# Reshaping a nanobody against a bacterial phosphatase

Our target was a TIGR01244 family phosphatase from Pseudomonadota. The site lay near its N-terminus, where the opening strand runs beside a short, alanine-rich helix.

Target sequence: MKIVEVTSRVAVSEQVGLADVPAIAAAGFKVLINNRPDGEAPGQPTSAEFAAAAAENGLKYVYYPVNGMNFPGPDLPALAAAFDNAEGPVLAFCRSGTRSINLWLATRSAEDMPVALRRARSLGYDLSFIGQR

Starting nanobody: QVQLQESGGGLVQAGGSLRLSCAASGSISNFLFITWYRQAPGKQREWVATMRRDGRTAYASSVEGRFTLSRDNAKNTVYLQMNSLKPEDTAVYYCNLVLRGDEYWGQGTQVTVSS

This is the structural model for those sequences.
């Protein structure tokens, strides 16, 4: 898995495997956020499988699936809480990390948005989901 | 670019010990974490142990108390000391290095534990 640190407390990645979940927990992550809807690709692990693997490893699991049709999802305040109120570092993934970093941006306050945007741009992500260049 | 080379595998009797090495072609001082996995024939790859950048380690329950991670930054090498080996430890062992934005794998080293 290729992990991109966005802040000291938030990282994003492309699709992770079920076999990666113990290593994610052992690396010190406390929350795993899955932003990829079930059934996007053949062989994609299901949210239920990730939930079971996370539970076995003491990792909080959040399923918050988005695509271009439903971005930024149904409950942005709950997603903000998952990022901000975690007891330690958070790892969010989708197919490439792009949806995950755009969701993180969507949860930023107006006060924090300028700094958050500069960080996401410096990492080279496509920010079109939140209407940015 | 970092290249990883595992070594130290081989044939050993049950109850014996081996030390695996994972030598990196460049500095490992900036890694996020280093993981050992193993894969037995016909099975899925299994997590064995992880070392964080700050040196804290965690182990799979099947190896805890028997296996120990360590590192030598001067040699750009991570070690897996494997004690009290069991036939169930027979597998190819892989070193995995996660850097910021990058991931590297070694080619694996075979460990065979005879009864």
């Amino acid at each position: 898995m290729k992990i991109v640190e966005v802040t000291s407390r938030v990282a994003v990645s492309e699709q992770v495997g079920l076999a990666d979940v113990p290593a994610i927990a052992a690396a010190g992550f406390k929350v795993l956020i899955n932003n990829r809807p079930d059934g996007e690709a053949p062989g994609q692990p299901t949210s239920a499988e990730f939930a079971a693997a996370a539970a076995e490893n003491g990792l909080k699991y959040v399923y918050y699936p988005v695509n271009g049709m439903n971005f930024p999802g149904p409950d942005l305040p709950a997603l903000a809480a998952a990022f901000d109120n975690a007891e330690g570092p958070v790892l969010a993934f989708c197919r490439s990390g792009t949806r995950s970093i755009n969701l993180w941006l969507a949860t930023r306050s107006a006060e924090d948005m300028p700094v958050a945007l500069r960080r996401a741009r410096s990492l080279g992500y496509d920010l079109s989901f939140i209407g940015q260049r | 670019q970092v290249q990883l080379q595992e070594s130290g595998g081989g044939l050993v009797q049950a109850g014996g010990s081996l030390r695996l090495s994972c030598a990196a072609s460049g500095s490992i001082s900036n890694f996020l974490f280093i993981t050992w996995y193993r894969q037995a024939p016909g099975k899925q790859r299994e997590w064995v142990a992880t070392m964080r950048r700050d040196g804290r380690t965690a182990y799979a329950s099947s190896v805890e108390g028997r296996f120990t991670l360590s590192r030598d930054n001067a040699k750009n090498t991570v070690y897996l000391q494997m004690n009290s080996l069991k036939p169930e430890d027979t597998a190819v062992y892989y070193c995995n290095l996660v850097l910021r934005g990058d991931e590297y794998w070694g080619q694996g080293t075979q460990v065979t534990v005879s009864s």

Numbering runs sequentially along each chain, not by an antibody scheme. Every structure, gain and loss here was computed, not measured. Each mutant was built on the best design so far, the current lead, and all changes were to the binder.

## 1. Positions 33 and 52

We began with phenylalanine 33 to tyrosine and arginine 52 to serine. Phe33, in CDR1, lay against target Met1, Ile3 and Ala27. Arg52, in CDR2, touched target Ala27 and hydrogen-bonded to the backbone of Ala26.

Of the two designs, the current lead was predicted to bind far better. The mutant had no reliable pose. Tyrosine's hydroxyl may have suited the nonpolar patch poorly, and serine lacks arginine's reach.

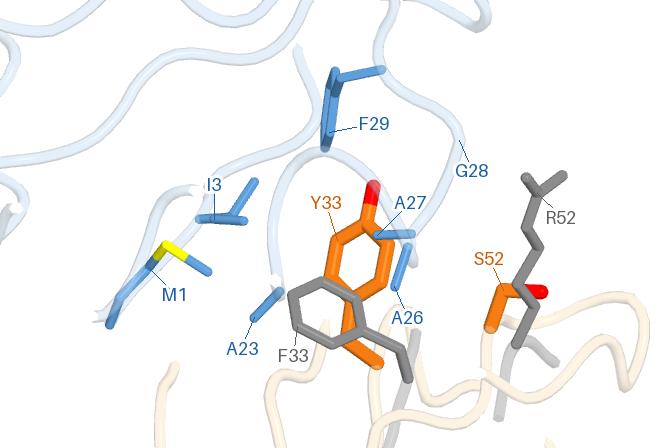
Phenylalanine 33 to tyrosine and arginine 52 to serine near target Met1, Ile3, Ala26 and Ala27, with old side chains gray, new ones orange and target residues blue. Here and below, any dashes link polar atoms that lie close in one sampled model; the text follows the consensus of the predictions, so the two can differ.

## 2. Positions 32, 52 and 53

Next came leucine 32 to asparagine, arginine 52 to valine and arginine 53 to phenylalanine. Leu32 rested on target Ile3 and Glu5, Arg52 held the helix end, and Arg53 grazed target Glu5.

The combination sharply impaired predicted binding, leaving no trustworthy complex. Asparagine is a poor partner for isoleucine, and losing both arginines may have added to the cost.

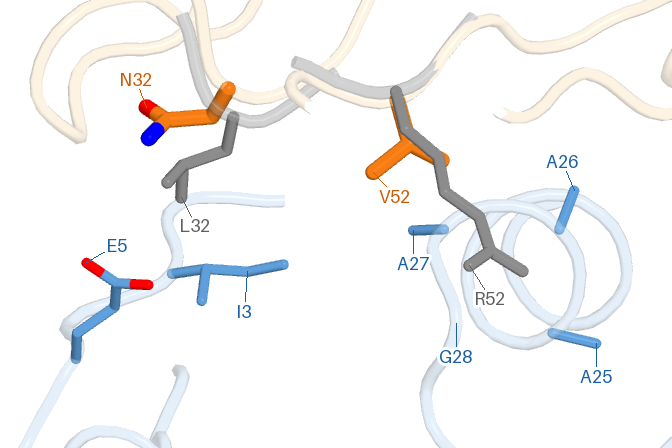
Leucine 32 to asparagine and arginine 52 to valine, laid onto the lead's pose near target Ile3, Glu5 and Ala26.

## 3. Positions 33, 50 and 101

This mutant combined phenylalanine 33 to leucine, threonine 50 to alanine and glycine 101 to serine. Phe33 bridged strand and helix, and Thr50 touched target Ala26. Gly101, in CDR3, shared a backbone hydrogen bond with target Ile3.

It was expected to bind far more weakly than the current lead. No dependable pose emerged, perhaps because two smaller side chains left the interface underfilled.

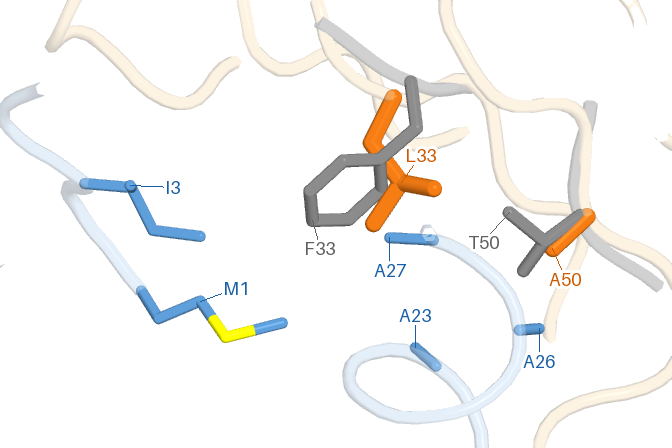
Phenylalanine 33 to leucine and threonine 50 to alanine, laid onto the lead's pose near target Ile3, Ala26 and Ala27.

## 4. Positions 50 and 100

We tried threonine 50 to lysine and arginine 100 to glutamine. Thr50 sat against target Ala26, and Arg100 formed a salt bridge with target Glu5.

The current lead was by far the better predicted binder, and the mutant could not be placed reliably. A long, charged lysine may have fitted badly against the helix.

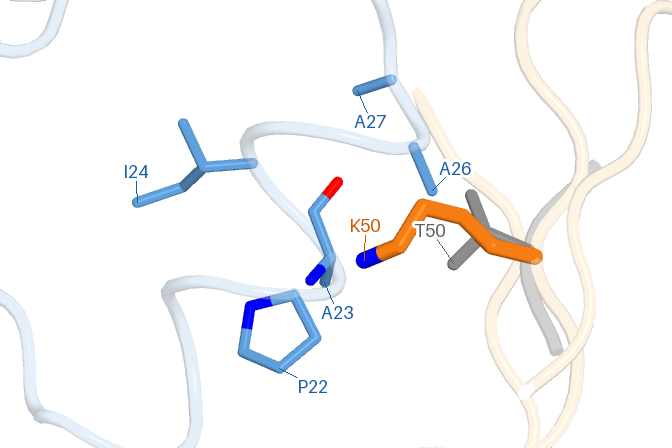
Threonine 50 to lysine, laid onto the lead's pose near target Ala23 and Ala26.

## 5. Positions 100, 102 and 103

Here we had arginine 100 to asparagine, aspartate 102 to glutamine and glutamate 103 to serine. Arg100 paired with target Glu5, and Asp102 brushed target Lys2. Glu103 lay against target Met1 and hydrogen-bonded to its backbone.

These changes greatly weakened modelled binding, and the pose became uncertain. Three CDR3 charges vanished together, so none could be blamed alone.

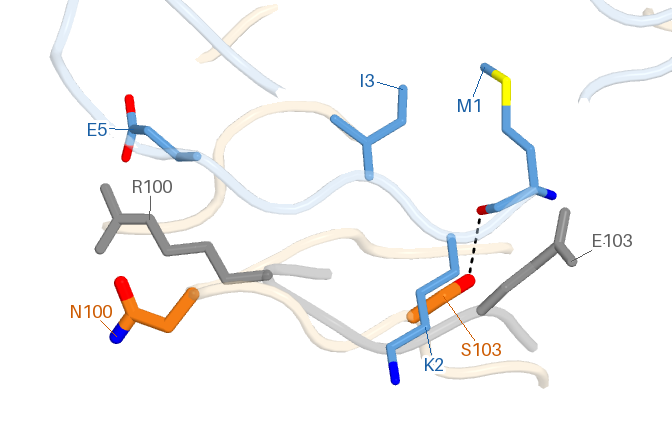
Arginine 100 to asparagine and glutamate 103 to serine near target Met1 and Glu5.

## 6. Positions 99 and 103

The changes were leucine 99 to valine and glutamate 103 to aspartate. Leu99 only grazed target Ile3, while Glu103 held target Met1.

The mutant was expected to bind more strongly and became the current lead. Both new residues kept their predecessors' contacts, leaving the gain unexplained. The shorter acid may have held the target's N-terminus with less flexibility.

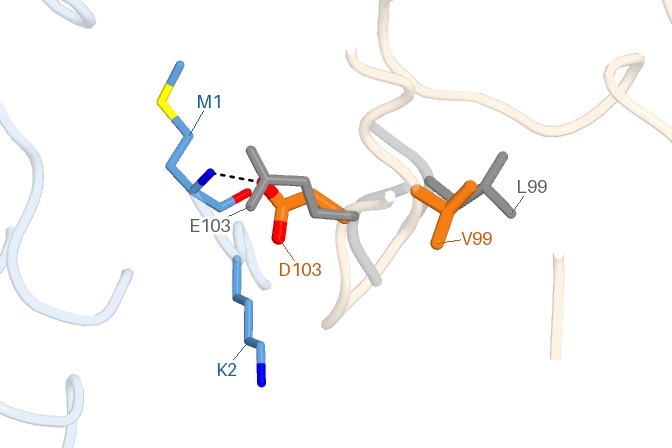
Leucine 99 to valine and glutamate 103 to aspartate near target Met1 and Lys2.

## 7. Positions 35, 52 and 102

We moved to threonine 35 to leucine, arginine 52 to proline and aspartate 102 to methionine. Thr35 lightly touched target Ala23, Arg52 bonded to target Ala26, and Asp102 skimmed target Met1 and Lys2.

The predictions heavily favored the current lead and offered no firm pose for the mutant. Proline cannot donate a hydrogen bond and may also have distorted CDR2.

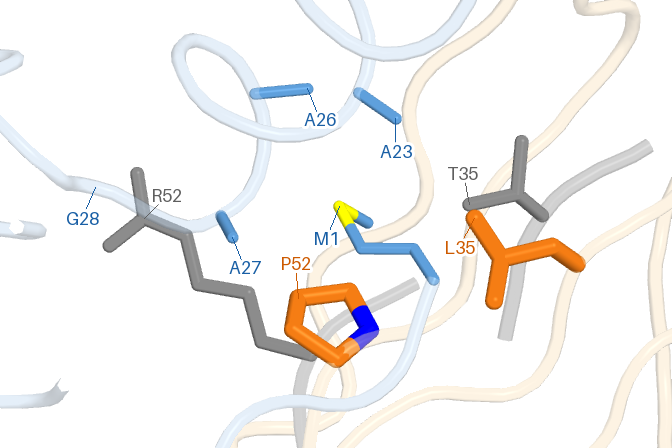
Threonine 35 to leucine and arginine 52 to proline near target Ala23, Ala26 and Ala27.

## 8. Positions 33, 98 and 101

This mutant carried phenylalanine 33 to serine, valine 98 to glutamine and glycine 101 to arginine. All three old residues met target Ile3, the first two through packing and glycine through its backbone.

The trio severely impaired predicted binding, with no convincing pose. Surrounding that isoleucine with polar side chains probably removed its hydrophobic cover.

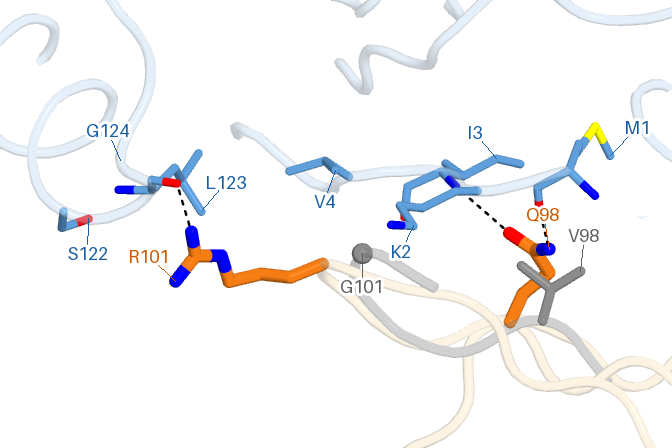
Valine 98 to glutamine and glycine 101 to arginine near target Met1, Ile3 and Leu123.

## 9. Positions 32, 50 and 99

Then came leucine 32 to arginine, threonine 50 to valine and valine 99 to glutamate. Leu32 contacted target Ile3 and Glu5, Thr50 met target Ala26, and Val99 grazed target Ile3.

Expected binding fell far below the current lead's, and no pose was dependable. Two new charges near a nonpolar residue may have been costly.

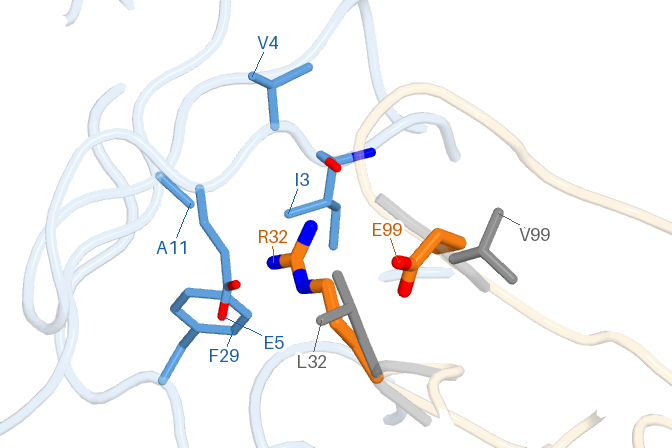
Leucine 32 to arginine and valine 99 to glutamate, laid onto the lead's pose near target Ile3 and Glu5.

## 10. Positions 31, 101 and 103

We tested phenylalanine 31 to isoleucine, glycine 101 to serine and aspartate 103 to glutamate. Phe31 had no lasting target contact, while Gly101 and Asp103 bonded to the backbones of target Ile3 and Met1, respectively.

Of the two, the current lead was modelled as much the stronger binder. Both hydrogen bonds survived, and Ile31 stayed clear of the target. Binder Arg53 gained a salt bridge to target Glu5 as Leu32 lost touch with it. Glu103 came close to target Glu14, so repulsion may have contributed.

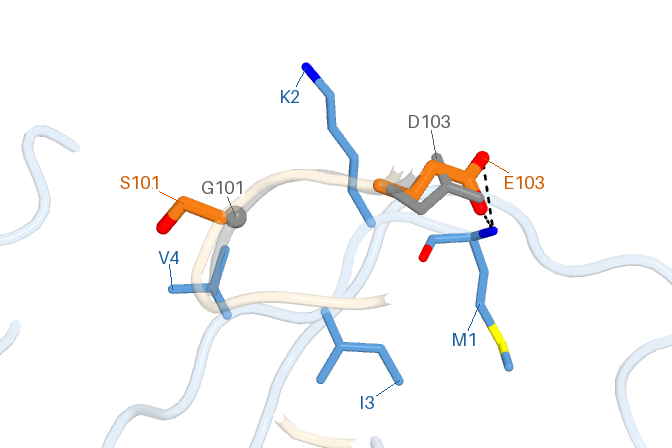
Glycine 101 to serine and aspartate 103 to glutamate near target Met1 and Ile3.

## 11. Positions 32 and 50

This pair was leucine 32 to isoleucine and threonine 50 to tyrosine. Leu32 lay on target Ile3 and Glu5, and Thr50 on target Ala26.

Together they greatly reduced predicted binding and left the pose unresolved. Tyrosine may have been too bulky against the helix, though isoleucine's branching could also have mattered.

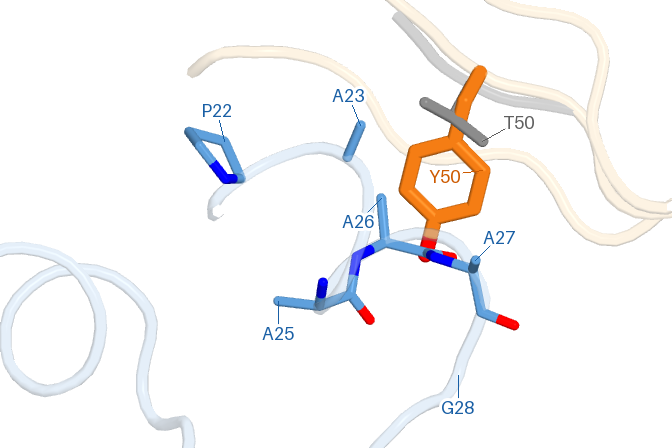
Threonine 50 to tyrosine, laid onto the lead's pose near target Ala23 and Ala26.

## 12. Positions 52 and 101

Next were arginine 52 to asparagine and glycine 101 to isoleucine. The old residues hydrogen-bonded to the backbones of target Ala26 and Ile3, respectively.

The mutant was expected to bind more weakly than the current lead. Both bonds disappeared: Asn52 merely touched target Ala27, and Ile101 skimmed the strand and target Leu123. Binder Leu32 lost target Ile3, and Trp47 lost target Ala26. New contacts, including bonds from binder Arg53 and Arg100 to target Glu5, apparently could not compensate.

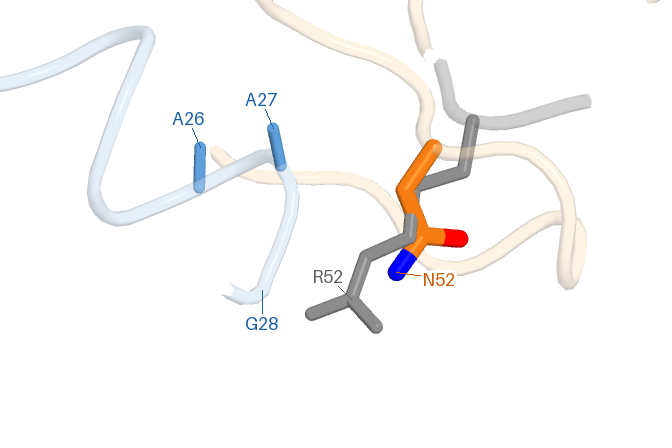
Arginine 52 to asparagine near target Ala26 and Ala27.

## 13. Positions 32 and 102

We tried leucine 32 to tryptophan and aspartate 102 to lysine. Leu32 covered target Ile3 and Glu5, and Asp102 brushed target Met1 and Lys2.

The current lead was easily the better predicted binder. Trp32 kept leucine's contacts and added target Ala11 and Phe29, but binder Val98 lost target Ile3. The large ring may have displaced useful packing, while Lys102 put a positive charge near target Lys2.

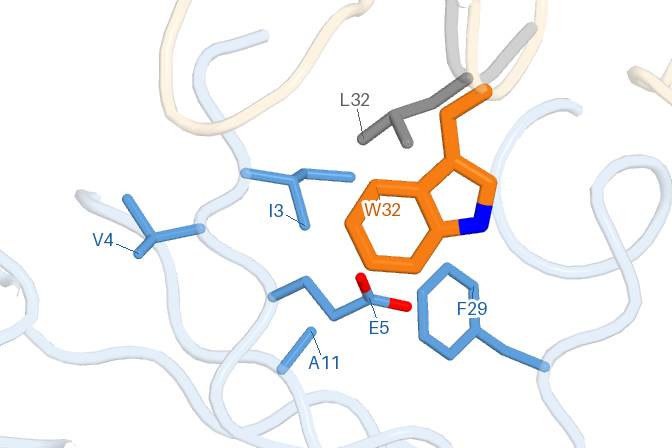
Leucine 32 to tryptophan near target Ile3, Glu5, Ala11 and Phe29.

## 14. Positions 35 and 52

This mutant joined threonine 35 to leucine with arginine 52 to phenylalanine. Thr35 grazed target Ala23, and Arg52 engaged target Ala26 and Ala27.

The pair badly impaired modelled binding, and no reliable complex formed. Phenylalanine offers the helix end no hydrogen bond, and leucine may have crowded the interface.

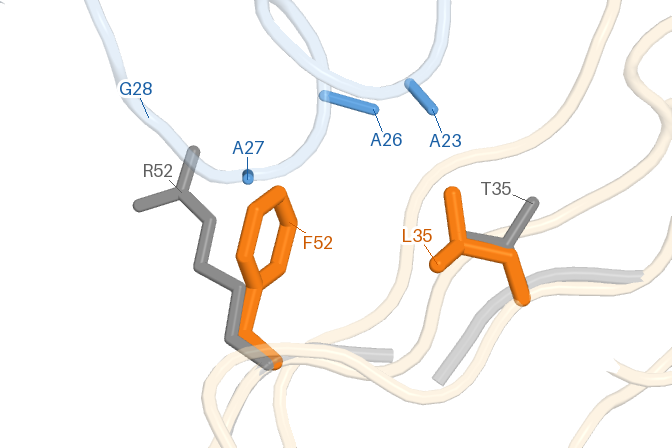
Threonine 35 to leucine and arginine 52 to phenylalanine, laid onto the lead's pose near target Ala23 and Ala26.

## 15. Positions 33 and 50

Then came phenylalanine 33 to valine and threonine 50 to aspartate. Phe33 spanned target Met1, Ile3 and Ala27, and Thr50 touched target Ala26.

Much weaker binding was expected, with no settled pose. Valine probably could not span the patch, and aspartate would face alanines with no partner for its charge.

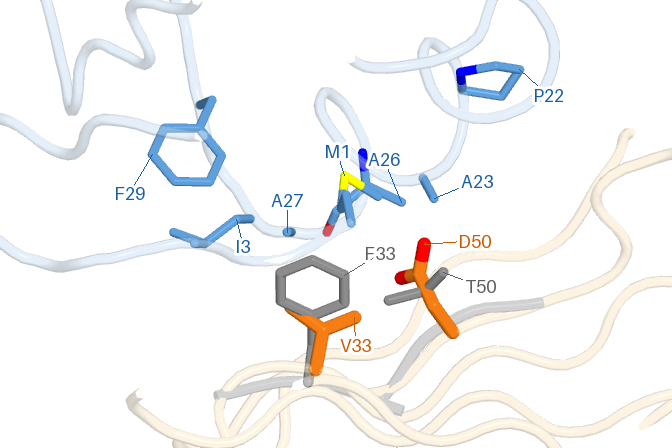
Phenylalanine 33 to valine and threonine 50 to aspartate, laid onto the lead's pose near target Ile3, Ala26 and Ala27.

## 16. Positions 58, 98 and 100

We combined alanine 58 to lysine, valine 98 to isoleucine and arginine 100 to asparagine. Ala58 touched target Ala26, Val98 touched target Ile3, and Arg100 paired with target Glu5.

Of the two, the mutant was the better predicted binder, and it became the current lead. Lys58 kept its helix contact, and Ile98 reached target Met1 as well as Ile3. Asn100 hydrogen-bonded to the backbone of target Glu5, while binder Arg53 took over the salt bridge. Fuller packing and the added bond may both have helped. Since Asn100 also appeared in mutant 5, its value presumably depended on its neighbors.

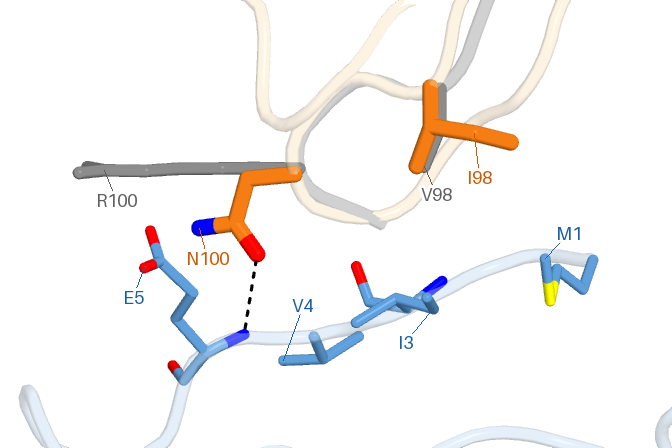
Valine 98 to isoleucine and arginine 100 to asparagine near target Met1, Ile3 and Glu5.

## 17. Positions 31, 34 and 99

The changes here were phenylalanine 31 to methionine, isoleucine 34 to valine and valine 99 to lysine. Phe31 and Ile34 made no persistent target contact, and Val99 grazed target Ile3.

They improved predicted binding, making this the current lead. Contacts at these positions were unchanged and did not explain the gain, which may have come from loop shape.

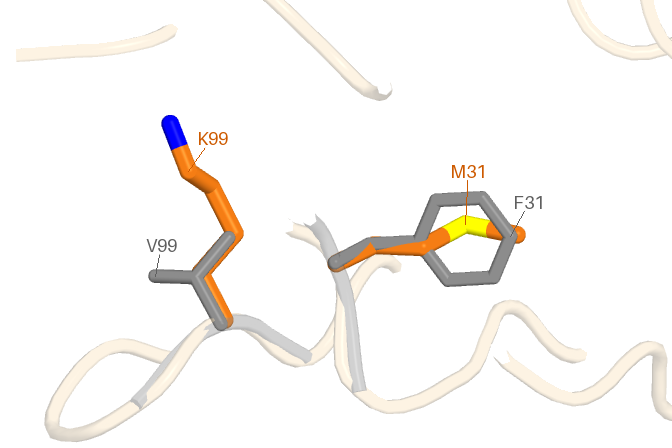
Phenylalanine 31 to methionine and valine 99 to lysine, with no target residue close enough to draw.

## 18. Positions 33, 98 and 103

We tested phenylalanine 33 to arginine, isoleucine 98 to threonine and aspartate 103 to arginine. Phe33 and Ile98 both lay against target Ile3, and Asp103 held target Met1.

The mutant was expected to bind far more weakly and had no credible pose. It probably lost hydrophobic cover while bringing a positive charge to the target's N-terminus.

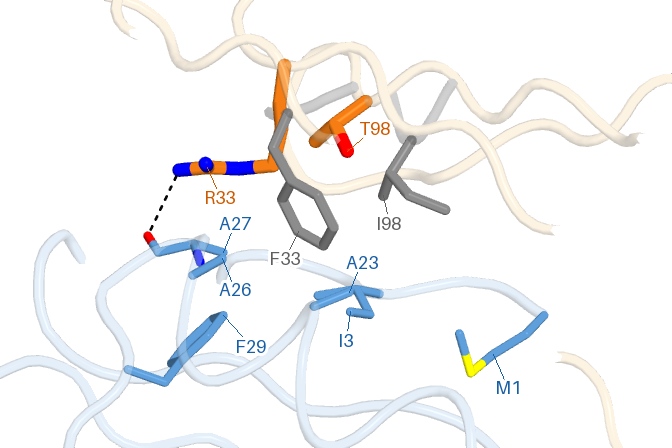
Phenylalanine 33 to arginine and isoleucine 98 to threonine near target Met1, Ile3 and Ala27.

## What the predictions favored

Mutant 17 was best overall, with a confidently modelled interface and far stronger predicted binding than the start. It carried Met31, Val34, Lys58, Ile98, Lys99, Asn100 and Asp103.

Final nanobody: QVQLQESGGGLVQAGGSLRLSCAASGSISNMLFVTWYRQAPGKQREWVATMRRDGRTKYASSVEGRFTLSRDNAKNTVYLQMNSLKPEDTAVYYCNLIKNGDDYWGQGTQVTVSS

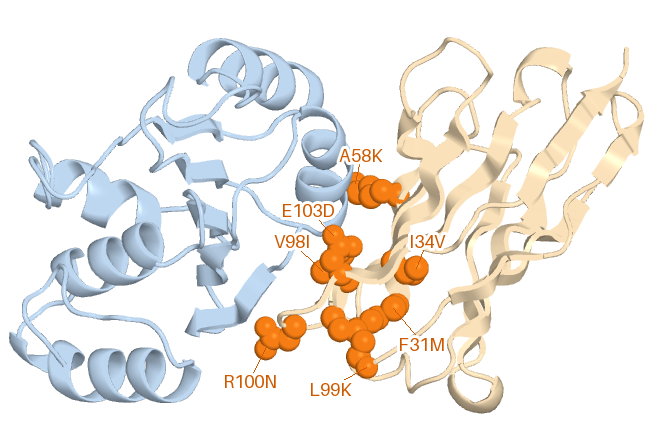
The final complex, with the target pale blue, the binder pale orange and changed side chains as orange spheres.

The predictions favored hydrophobic cover for target Ile3, supplied by binder Leu32, Phe33 and Ile98. The target helix was met by binder Trp47, a compact Thr50, Arg52 and Lys58, although Arg52 ended with only its packing contact.

Along the strand, they favored hydrogen bonds to the target backbone: binder Asn100 to Glu5, Gly101 to Ile3, and a short acid, Asp103, to Met1. Binder Arg53 and framework Arg45 formed salt bridges with target Glu5 and Asp20, respectively.

Every mutant that replaced binder Leu32, Phe33, Thr50, Arg52 or Gly101 fared worse, though always alongside other changes. The predictions thus favored keeping those residues, and avoiding polar groups in the packing around target Ile3 and bulk or charge at binder position 50.